The antibody Fv covered the active-site face of thioredoxin, where an exposed tryptophan leads into the Cys-Gly-Pro-Cys motif at the start of a helix. Neighboring loops extend this largely nonpolar surface, and acidic side chains line one edge. The thioredoxin came from Obtectomera, a group of moths and butterflies.

Target sequence: MRIEQGYHPSSNTMAIHIKDAEDLKNRLTEAGEKLVVIDFMATWCGPCKMIGPKLEEMAGEMADSIVVLKVDVDECEDIATEYNINSMPTFVFVKSNKKLEEFAGANVDKLRQTILKHK

Starting Fv: VH: EVQLQESGPSLVKPSQTLSLTCSVTGVSISDFDLNWIRKFPGNKFEYMGYIDDDGDIYYNPSLKSRISFTRDTSKNQFYLKLNSVTTEDTATYYCAITSADIWGAGTTVTVSS VL: DVVMTQSPVSLPVSLGDQASISCRSSQSLTDSKGKTYLHWFLQKPGQSPKLLIYKAYWHFSGVPDRFSGSGSGTDFTFKISRVEAEDLGVYFCFQILQLPLTFGGGTKLEIK

A model of the two together, with the target as the first chain:
């Protein structure tokens, strides 16, 4: 779909589902100076299903300044272990490969404010 | 955020039909599995069944076809009917979403003459 | 139906103690991929059940780190590392592997 910026596999417009640890590393690098929001989730997690669409909506609204990466803890157990994730959803905020903040829980207002703070 | 609230009669006579309503706010029930669960005196829970997001239904065989579920997605409500009640149906009735992630507060129903 | 057995029935503690609750199932709740289909919840008098632990290990939203779950197969444990007054109530395990979902008999956590 897209021109120069899609030289890696083309991203979906709203959120990118991470396949493995190498994929995450590549996506963090590709994000450049954009804020990366990593959404640690599971398909069986009710609160994850409730907040996920809202985060995707924010990604669309702020596409020029943020990138949303989704990590399914069942598919990517090694990533979840590396980040010490034991609660879902957990959001980790990264910019230029530097972790800025993280929090757990499906609080939409906190999610929006944290994105605005760091973008 | 998501809230479930059960409503209906607190007292029902034996042989009557128990009808309960689960009212949901914060999400559309068409996107989630919805469950009925009851708690008997003595901390004993019984799973009654579900209606899934596609409208397909499971009933616990223990209820022997006395039970039916319906829903009204325009009102965001989920309904239970339990026919031919006896005193053994006295319980607190809960609705819950997904695989019982979030529960309502429950409504206590006494079956008594 | 999968039979779920909890012990103890009552667990008296002092505030600050560790608490450990056992749940056993009549058949394995762990699938061939290693996923475990057991949840833990707490019910306080007059309140709705509150889910604490998904799938043996994962915290529900907002659950403090002092709560943990462990186990696989047919043996599962729920622990509180340091009991606080807000933790008192009745704890239940339940399995979500097979219909109908089935529940343990509960463990009442109470002050000595």
């Amino acid at each position: 779909m897209r021109i120069e910026q899609g030289y890696h596999p083309s991203s979906n417009t709203m959120a990118i589902h991470i396949k493995d640890a190498e994929d995450l590393k590549n996506r963090l690098t590709e994000a450049g100076e954009k804020l990366v929001v990593i959404d640690f989730m599971a398909t069986w997690c009710g609160p994850c299903k409730m907040i996920g669409p809202k985060l995707e909506e924010m990604a669309g609204e702020m596409a020029d300044s943020i990138v949303v990466l989704k990590v399914d803890v069942d598919e990517c157990e090694d990533i979840a272990t590396e980040y010490n994730i034991n609660s879902m959803p957990t959001f980790v905020f990264v910019k230029s490969n530097k972790k800025l903040e993280e929090f757990a829980g499906a609080n939409v207002d906190k999610l929006r404010q944290t994105i605005l703070k760091h973008k | 955020e998501v809230q479930l609230q059960e409503s209906g009669p607190s007292l029902v006579k034996p042989s009557q039909t128990l009808s309960l309503t689960c009212s949901v706010t914060g999400v559309s029930i068409s996107d989630f599995d919805l469950n009925w669960i009851r708690k008997f005196p003595g901390n004993k829970f019984e799973y009654m069944g579900y209606i899934d997001d596609d409208g397909d239904i499971y009933y616990n065989p223990s209820l022997k076809s006395r039970i039916s579920f319906t829903r009204d997605t325009s009102k965001n409500q989920f309904y239970l009917k339990l026919n031919s009640v006896t005193t053994e149906d006295t319980a607190t009735y809960y609705c819950a979403i997904t695989s019982a992630d979030i529960w309502g507060a429950g409504t206590t129903v006494t079956v008594s003459s | 139906d999968v039979v779920m057995t909890q012990s103890p029935v009552s667990l008296p503690v002092s505030l600050g103690d560790q608490a450990s609750i056992s749940c056993r199932s009549s058949q394995s709740l762990t699938d061939s991929k290693g996923k475990t289909y057991l949840h833990w919840f707490l019910q306080k008098p007059g309140q709705s059940p509150k889910l604490l632990i998904y799938k043996a290990y994962w915290h529900f939203s907002g659950v403090p780190d002092r709560f943990s779950g462990s186990g696989s197969g047919t043996d599962f444990t729920f622990k509180i590392s340091r009991v606080e007054a807000e933790d008192l109530g009745v704890y239940f395990c339940f399995q979500i592997l097979q219909l109908p979902l089935t529940f343990g008999g509960g463990t009442k956590l109470e002050i000595k």

All structures and effects on binding described here came from computation, and none was measured. Binder residues carry H: for the heavy chain or L: for the light chain, while target residues have no prefix. Numbering runs sequentially along each chain and follows no antibody scheme.

In the starting model, the light chain lay across Trp44, Pro47 and the loop around Asn86, mainly through CDR-L2, while heavy-chain side chains gathered around Met50. Each candidate made a single replacement in the running best, which at first was this starting design.

The first candidate was L:Phe60Ser, in CDR-L2, where the phenylalanine ring rested against Pro47 of the active-site motif. For this replacement, predicted binding to the target was much lower. The variant could not be placed on thioredoxin with confidence, so there were no new contacts to read. Aromatic rings pack well against proline, and a small, polar serine probably left that surface uncovered.

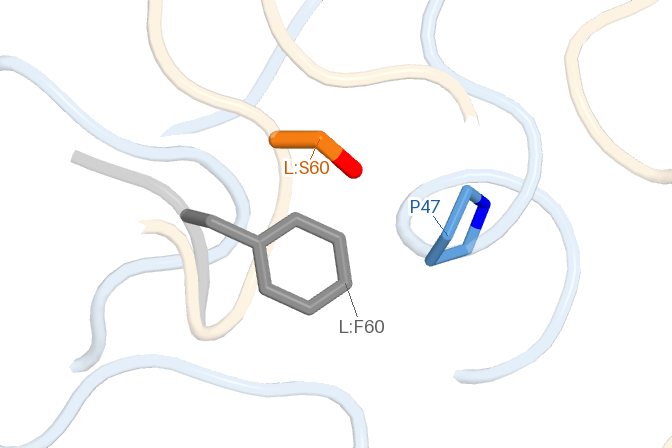
L:Phe60Ser is shown beside Pro47, with the old side chain in gray, the new one in orange and the target in blue. Here and below, any dashes link polar atoms that lie close in one sampled model; the discussion ignores those that don't recur across predictions.

L:Phe60Ile exchanged the same ring on Pro47 for a branched aliphatic side chain. The computed change in binding was a large decrease, again without a dependable model of the complex. Hydrophobicity alone was apparently insufficient, perhaps because isoleucine puts its bulk near the backbone and offers the proline no flat face.

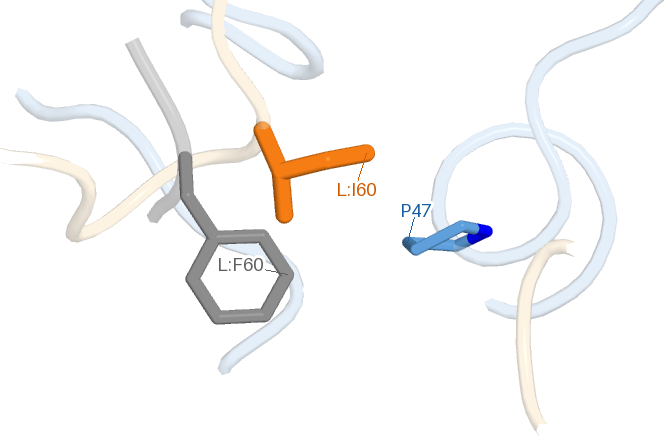
L:Phe60Ile is shown with the target's Pro47.

Next came L:Tyr54Asp, at the framework position just before CDR-L2, where the tyrosine lay against Trp44 and Cys45. This replacement was expected to weaken binding severely. No reliable binding mode emerged. Aspartate would remove a broad packing surface and put a charge beside nonpolar groups, which offer little in return for the water it must shed.

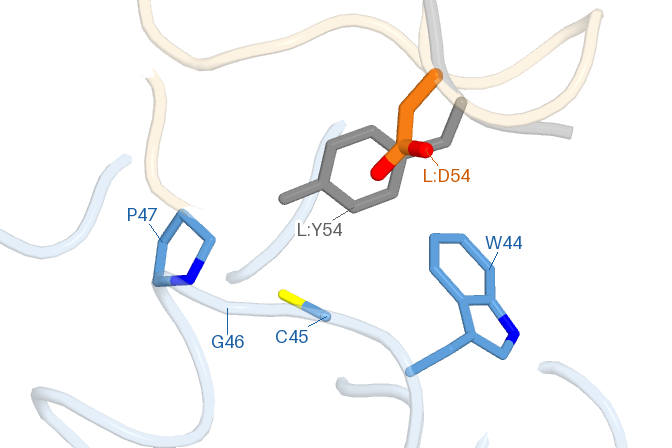
L:Tyr54Asp is shown with Trp44, Cys45, Gly46 and Pro47.

L:Tyr54His put an imidazole in place of the same tyrosine over Trp44 and Cys45. The change was predicted to hurt binding, though less than aspartate had, and the variant's placement was uncertain. My reading is that histidine preserved some ring packing but was too small and polar to stand in for tyrosine.

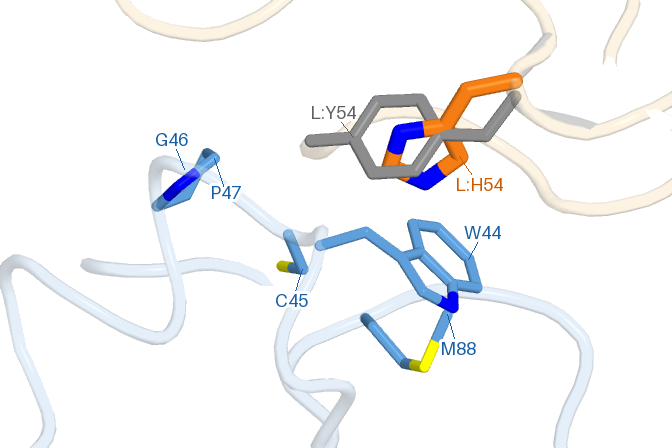
L:Tyr54His, overlaid on the earlier design's pose, is shown with Trp44, Cys45, Gly46, Pro47 and Met88.

One residue along, L:Lys55Gln replaced a CDR-L2 lysine that leaned on Trp44. When it was modeled, the complex was destabilized, and its geometry was too uncertain to interpret. Lysine can lay its methylene groups along an indole while carrying a positive charge toward nearby acids such as Asp74. The shorter, neutral glutamine may have given up both advantages.

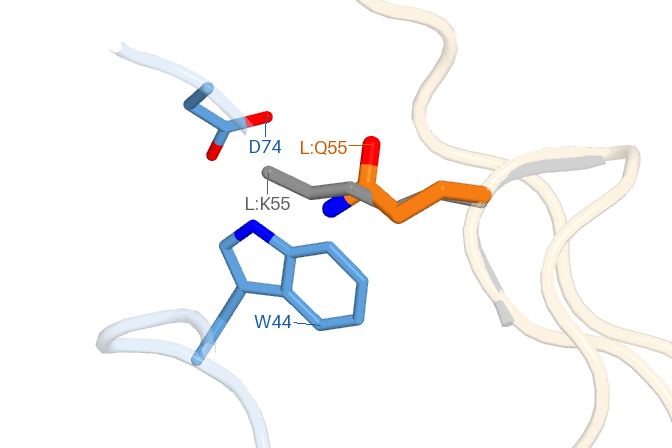
L:Lys55Gln, overlaid on the earlier design's pose, is shown with Trp44 and Asp74.

L:Tyr57Arg, also in CDR-L2, replaced a tyrosine that only grazed Asn86. This variant's predicted affinity for the target increased greatly, and it became the running best. The arginine formed a salt bridge with Glu77, and the Fv shifted on the target, losing the hydrogen bond from the backbone of L:His59 to Ser87. The gain plausibly came from turning an underused position into a charged partner for the acidic edge, although the shift may also have contributed. Subsequent candidates all carried L:Arg57.

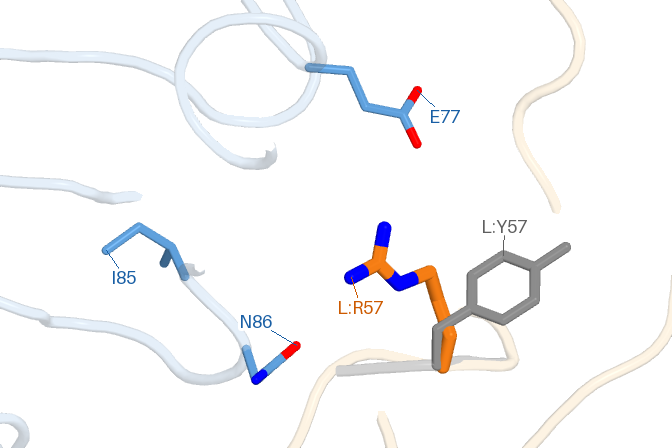
L:Tyr57Arg is shown with Glu77, Ile85 and Asn86, with the earlier binder overlaid on the variant's pose.

L:Lys35Arg altered a CDR-L1 residue at that same edge. In the running best, the lysine packed against Asp74, hydrogen-bonded to its backbone and formed a salt bridge with Glu77. For the arginine variant, computed binding was lower. It kept the packing and the backbone hydrogen bond, but its salt bridge moved from Glu77 to Asp74. Since the charge was unchanged, the choice of partner or the fit of the bulkier guanidinium group probably made the difference.

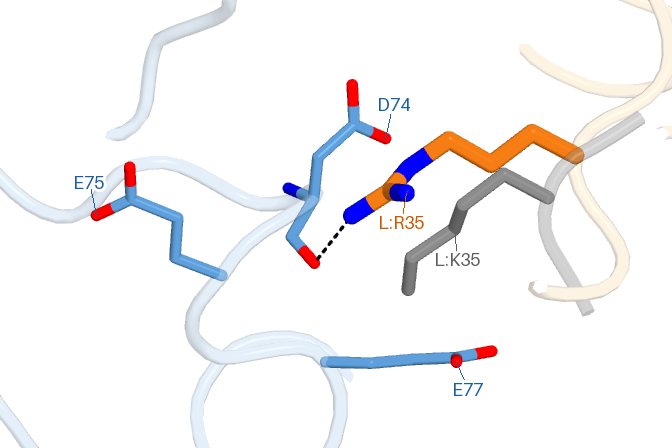
L:Lys35Arg is shown with Asp74, Glu75 and Glu77.

L:Trp58Ile replaced the CDR-L2 tryptophan that nestled among Trp44, Val73, Asn86 and Met88. The predicted effect on binding was a steep drop, and the Fv had no well-defined position on the target. The indole had spanned separate loops of thioredoxin, and isoleucine was presumably much too small to reach across them.

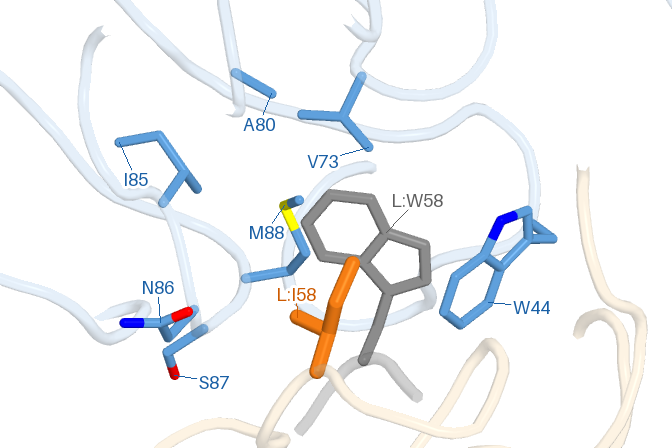
L:Trp58Ile is shown with Trp44, Val73, Ala80 and the stretch from Ile85 to Met88.

L:Phe60Gln returned to the phenylalanine, which still sat on Pro47 in the shifted complex. Glutamine was expected to weaken binding greatly, and it yielded no trustworthy structure. Small polar, branched hydrophobic and longer polar side chains had now all fared badly here, suggesting that the ring itself was what suited Pro47.

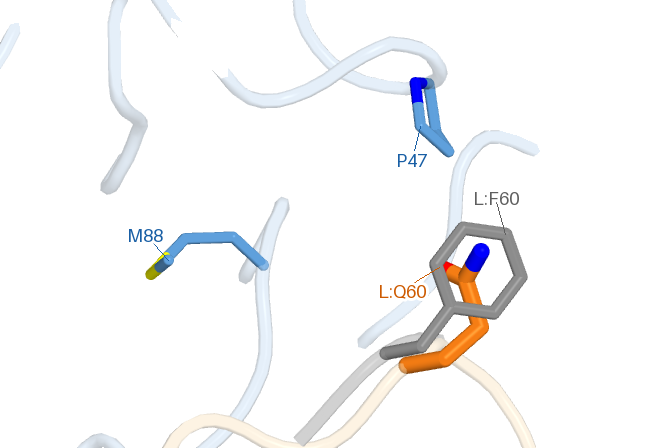
L:Phe60Gln is shown with Pro47 and Met88.

On the heavy chain, H:Asp101Glu lengthened a CDR-H3 aspartate that hydrogen-bonded to the backbone of Gly46. The change was computed to hurt binding badly, leaving the arrangement of the complex unresolved. A backbone partner has little freedom to follow a moving side chain, so the extra methylene probably carried the carboxylate out of position, even though the charge was conserved.

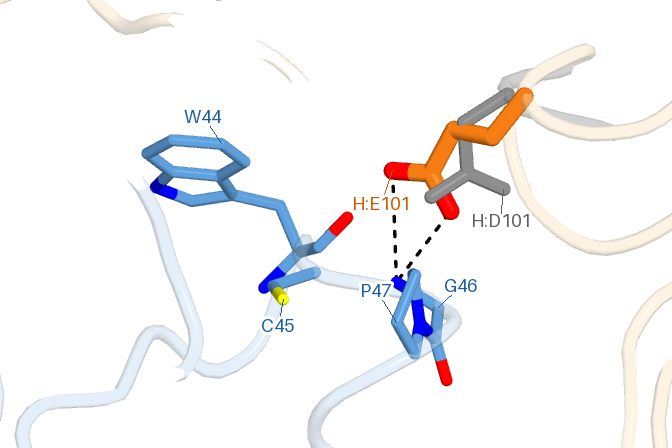
H:Asp101Glu is shown with Trp44, Cys45, Gly46 and Pro47.

L:Trp58Tyr put a different aromatic residue where the indole met Trp44, Val73, Asn86 and Met88. When this candidate was modeled, the complex was strongly destabilized, and no contacts could be assigned with confidence. Taken with the isoleucine result, this suggested that the site needed the breadth and shape of tryptophan's fused rings. Tyrosine's hydroxyl may also have been awkward to bury.

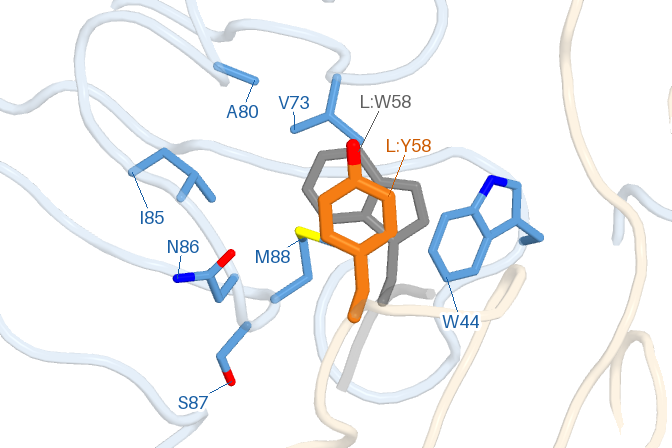
L:Trp58Tyr is shown with Trp44, Val73, Ala80 and residues Ile85 through Met88.

L:Gln98Trp introduced a large ring in CDR-L3, at a glutamine that made no persistent contact with thioredoxin. The variant's predicted affinity decreased. The tryptophan found no lasting partner on the target either, so the contacts did not explain the loss.

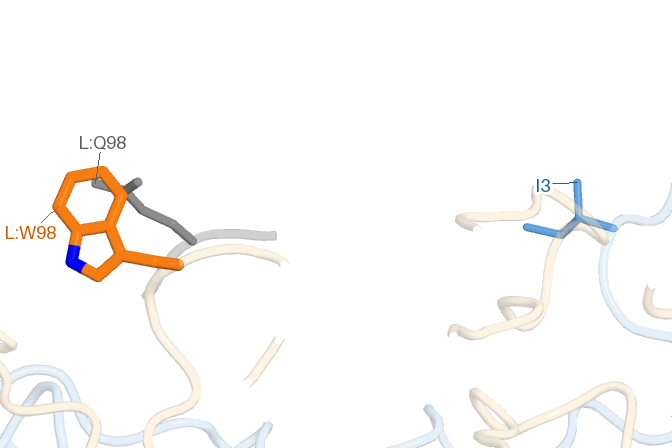
L:Gln98Trp is shown with the target's Ile3.

L:Lys55Tyr revisited the lysine on Trp44, which in the running best also formed a salt bridge with Asp74. With tyrosine there, modeled binding was much lower. The ring still touched Trp44, but the salt bridge was gone. Around it, L:Lys35 packed against Trp44 instead of Asp74, L:Tyr54 lost its contact with Cys45, and H:Thr98 lost its contact with Gly46. Both neutral residues tried here had fallen short, which pointed to a role for the positive charge, and tyrosine's bulk may have unsettled its neighbors as well.

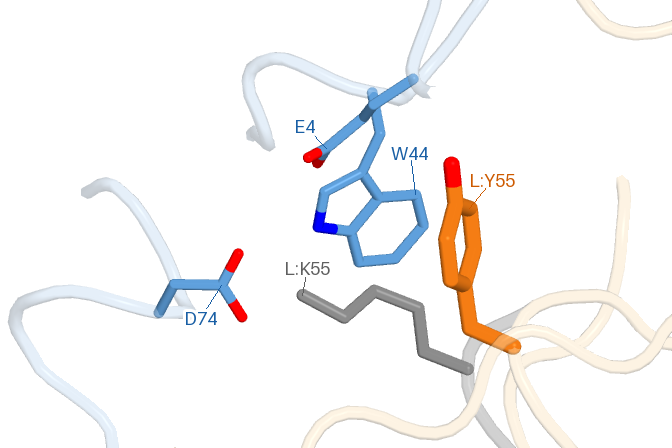
L:Lys55Tyr is shown with Glu4, Trp44 and Asp74.

L:Ile96Leu moved the branch point of a CDR-L3 side chain that had no consistent contact with the target. The computed change in binding was an increase, and this candidate became the running best. The leucine did not engage thioredoxin either, but CDR-H3 gained packing, with H:Thr98 and H:Ser99 against Trp44 and H:Ile102 against Pro47. Because CDR-L3 generally abuts CDR-H3, I suspect an indirect effect in which leucine let the heavy-chain loop settle more closely on the active site.

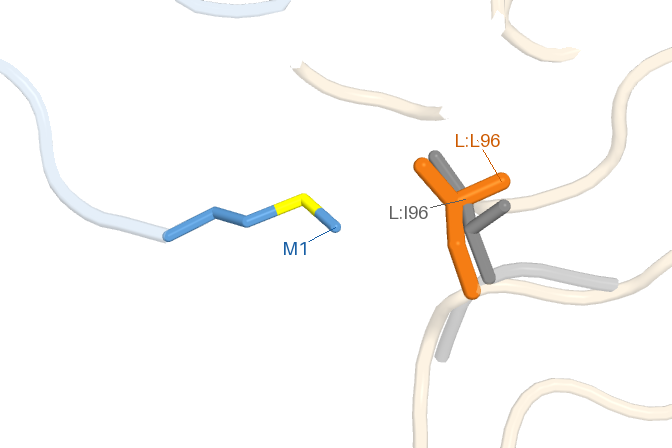
L:Ile96Leu is shown with the target's Met1.

On that background, H:Asp53Glu extended a CDR-H2 aspartate that had no regular partner on the target. It was expected to leave binding about as it was, and the running best did not change. The glutamate did form salt bridges with Arg2 and Lys49. Such pairs at the rim of an interface may only just repay the cost of desolvating and ordering flexible side chains.

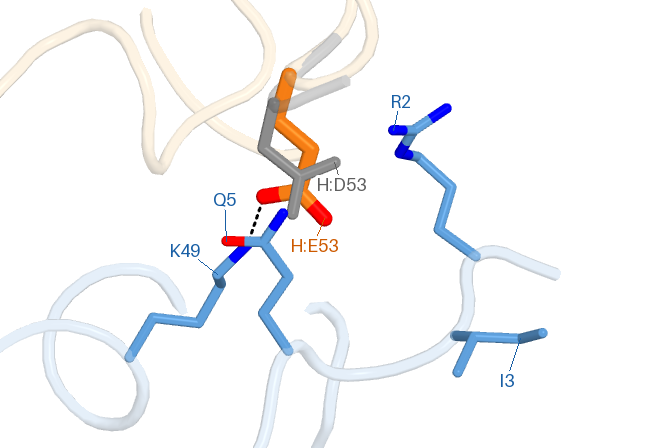
H:Asp53Glu is shown with Arg2, Ile3, Gln5 and Lys49.

The best design overall therefore carried L:Tyr57Arg and L:Ile96Leu. It was predicted to bind far better than the starting Fv, and its interface was modeled with confidence.

Final Fv: VH: EVQLQESGPSLVKPSQTLSLTCSVTGVSISDFDLNWIRKFPGNKFEYMGYIDDDGDIYYNPSLKSRISFTRDTSKNQFYLKLNSVTTEDTATYYCAITSADIWGAGTTVTVSS VL: DVVMTQSPVSLPVSLGDQASISCRSSQSLTDSKGKTYLHWFLQKPGQSPKLLIYKARWHFSGVPDRFSGSGSGTDFTFKISRVEAEDLGVYFCFQLLQLPLTFGGGTKLEIK

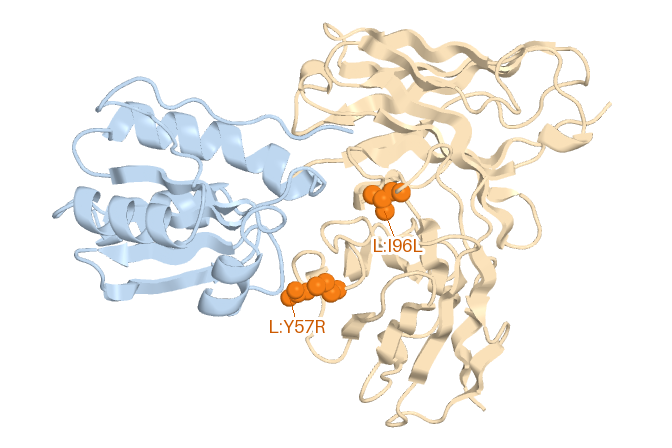
The whole final complex is shown with thioredoxin in pale blue, the Fv in pale orange and the side chains that differ from the start as orange spheres.

Taken together, the predictions favored aromatic side chains over the nonpolar center of this surface: L:Tyr54 on Trp44 and Cys45, L:Phe60 on Pro47, and L:Trp58 reaching from Trp44 to Val73, Ala80, Asn86 and Met88. At the acidic edge they favored positive charge, with L:Lys35 and L:Arg57 paired with Glu77 and L:Lys55 with Asp74. On the heavy chain they favored the short H:Asp101 at the backbone of Gly46, along with the additional CDR-H3 packing that accompanied L:Leu96. H:Val2, H:Val27 and H:Phe32 covered Met50, though none of them was varied.

The predictions argued against shrinking the central aromatics or making them more polar, neutralizing L:Lys55, or putting tryptophan in place of L:Gln98. They also disfavored enlarging H:Asp101 or L:Lys35, even with the charge preserved, and gave no clear reward for extra salt bridges to Arg2 and Lys49.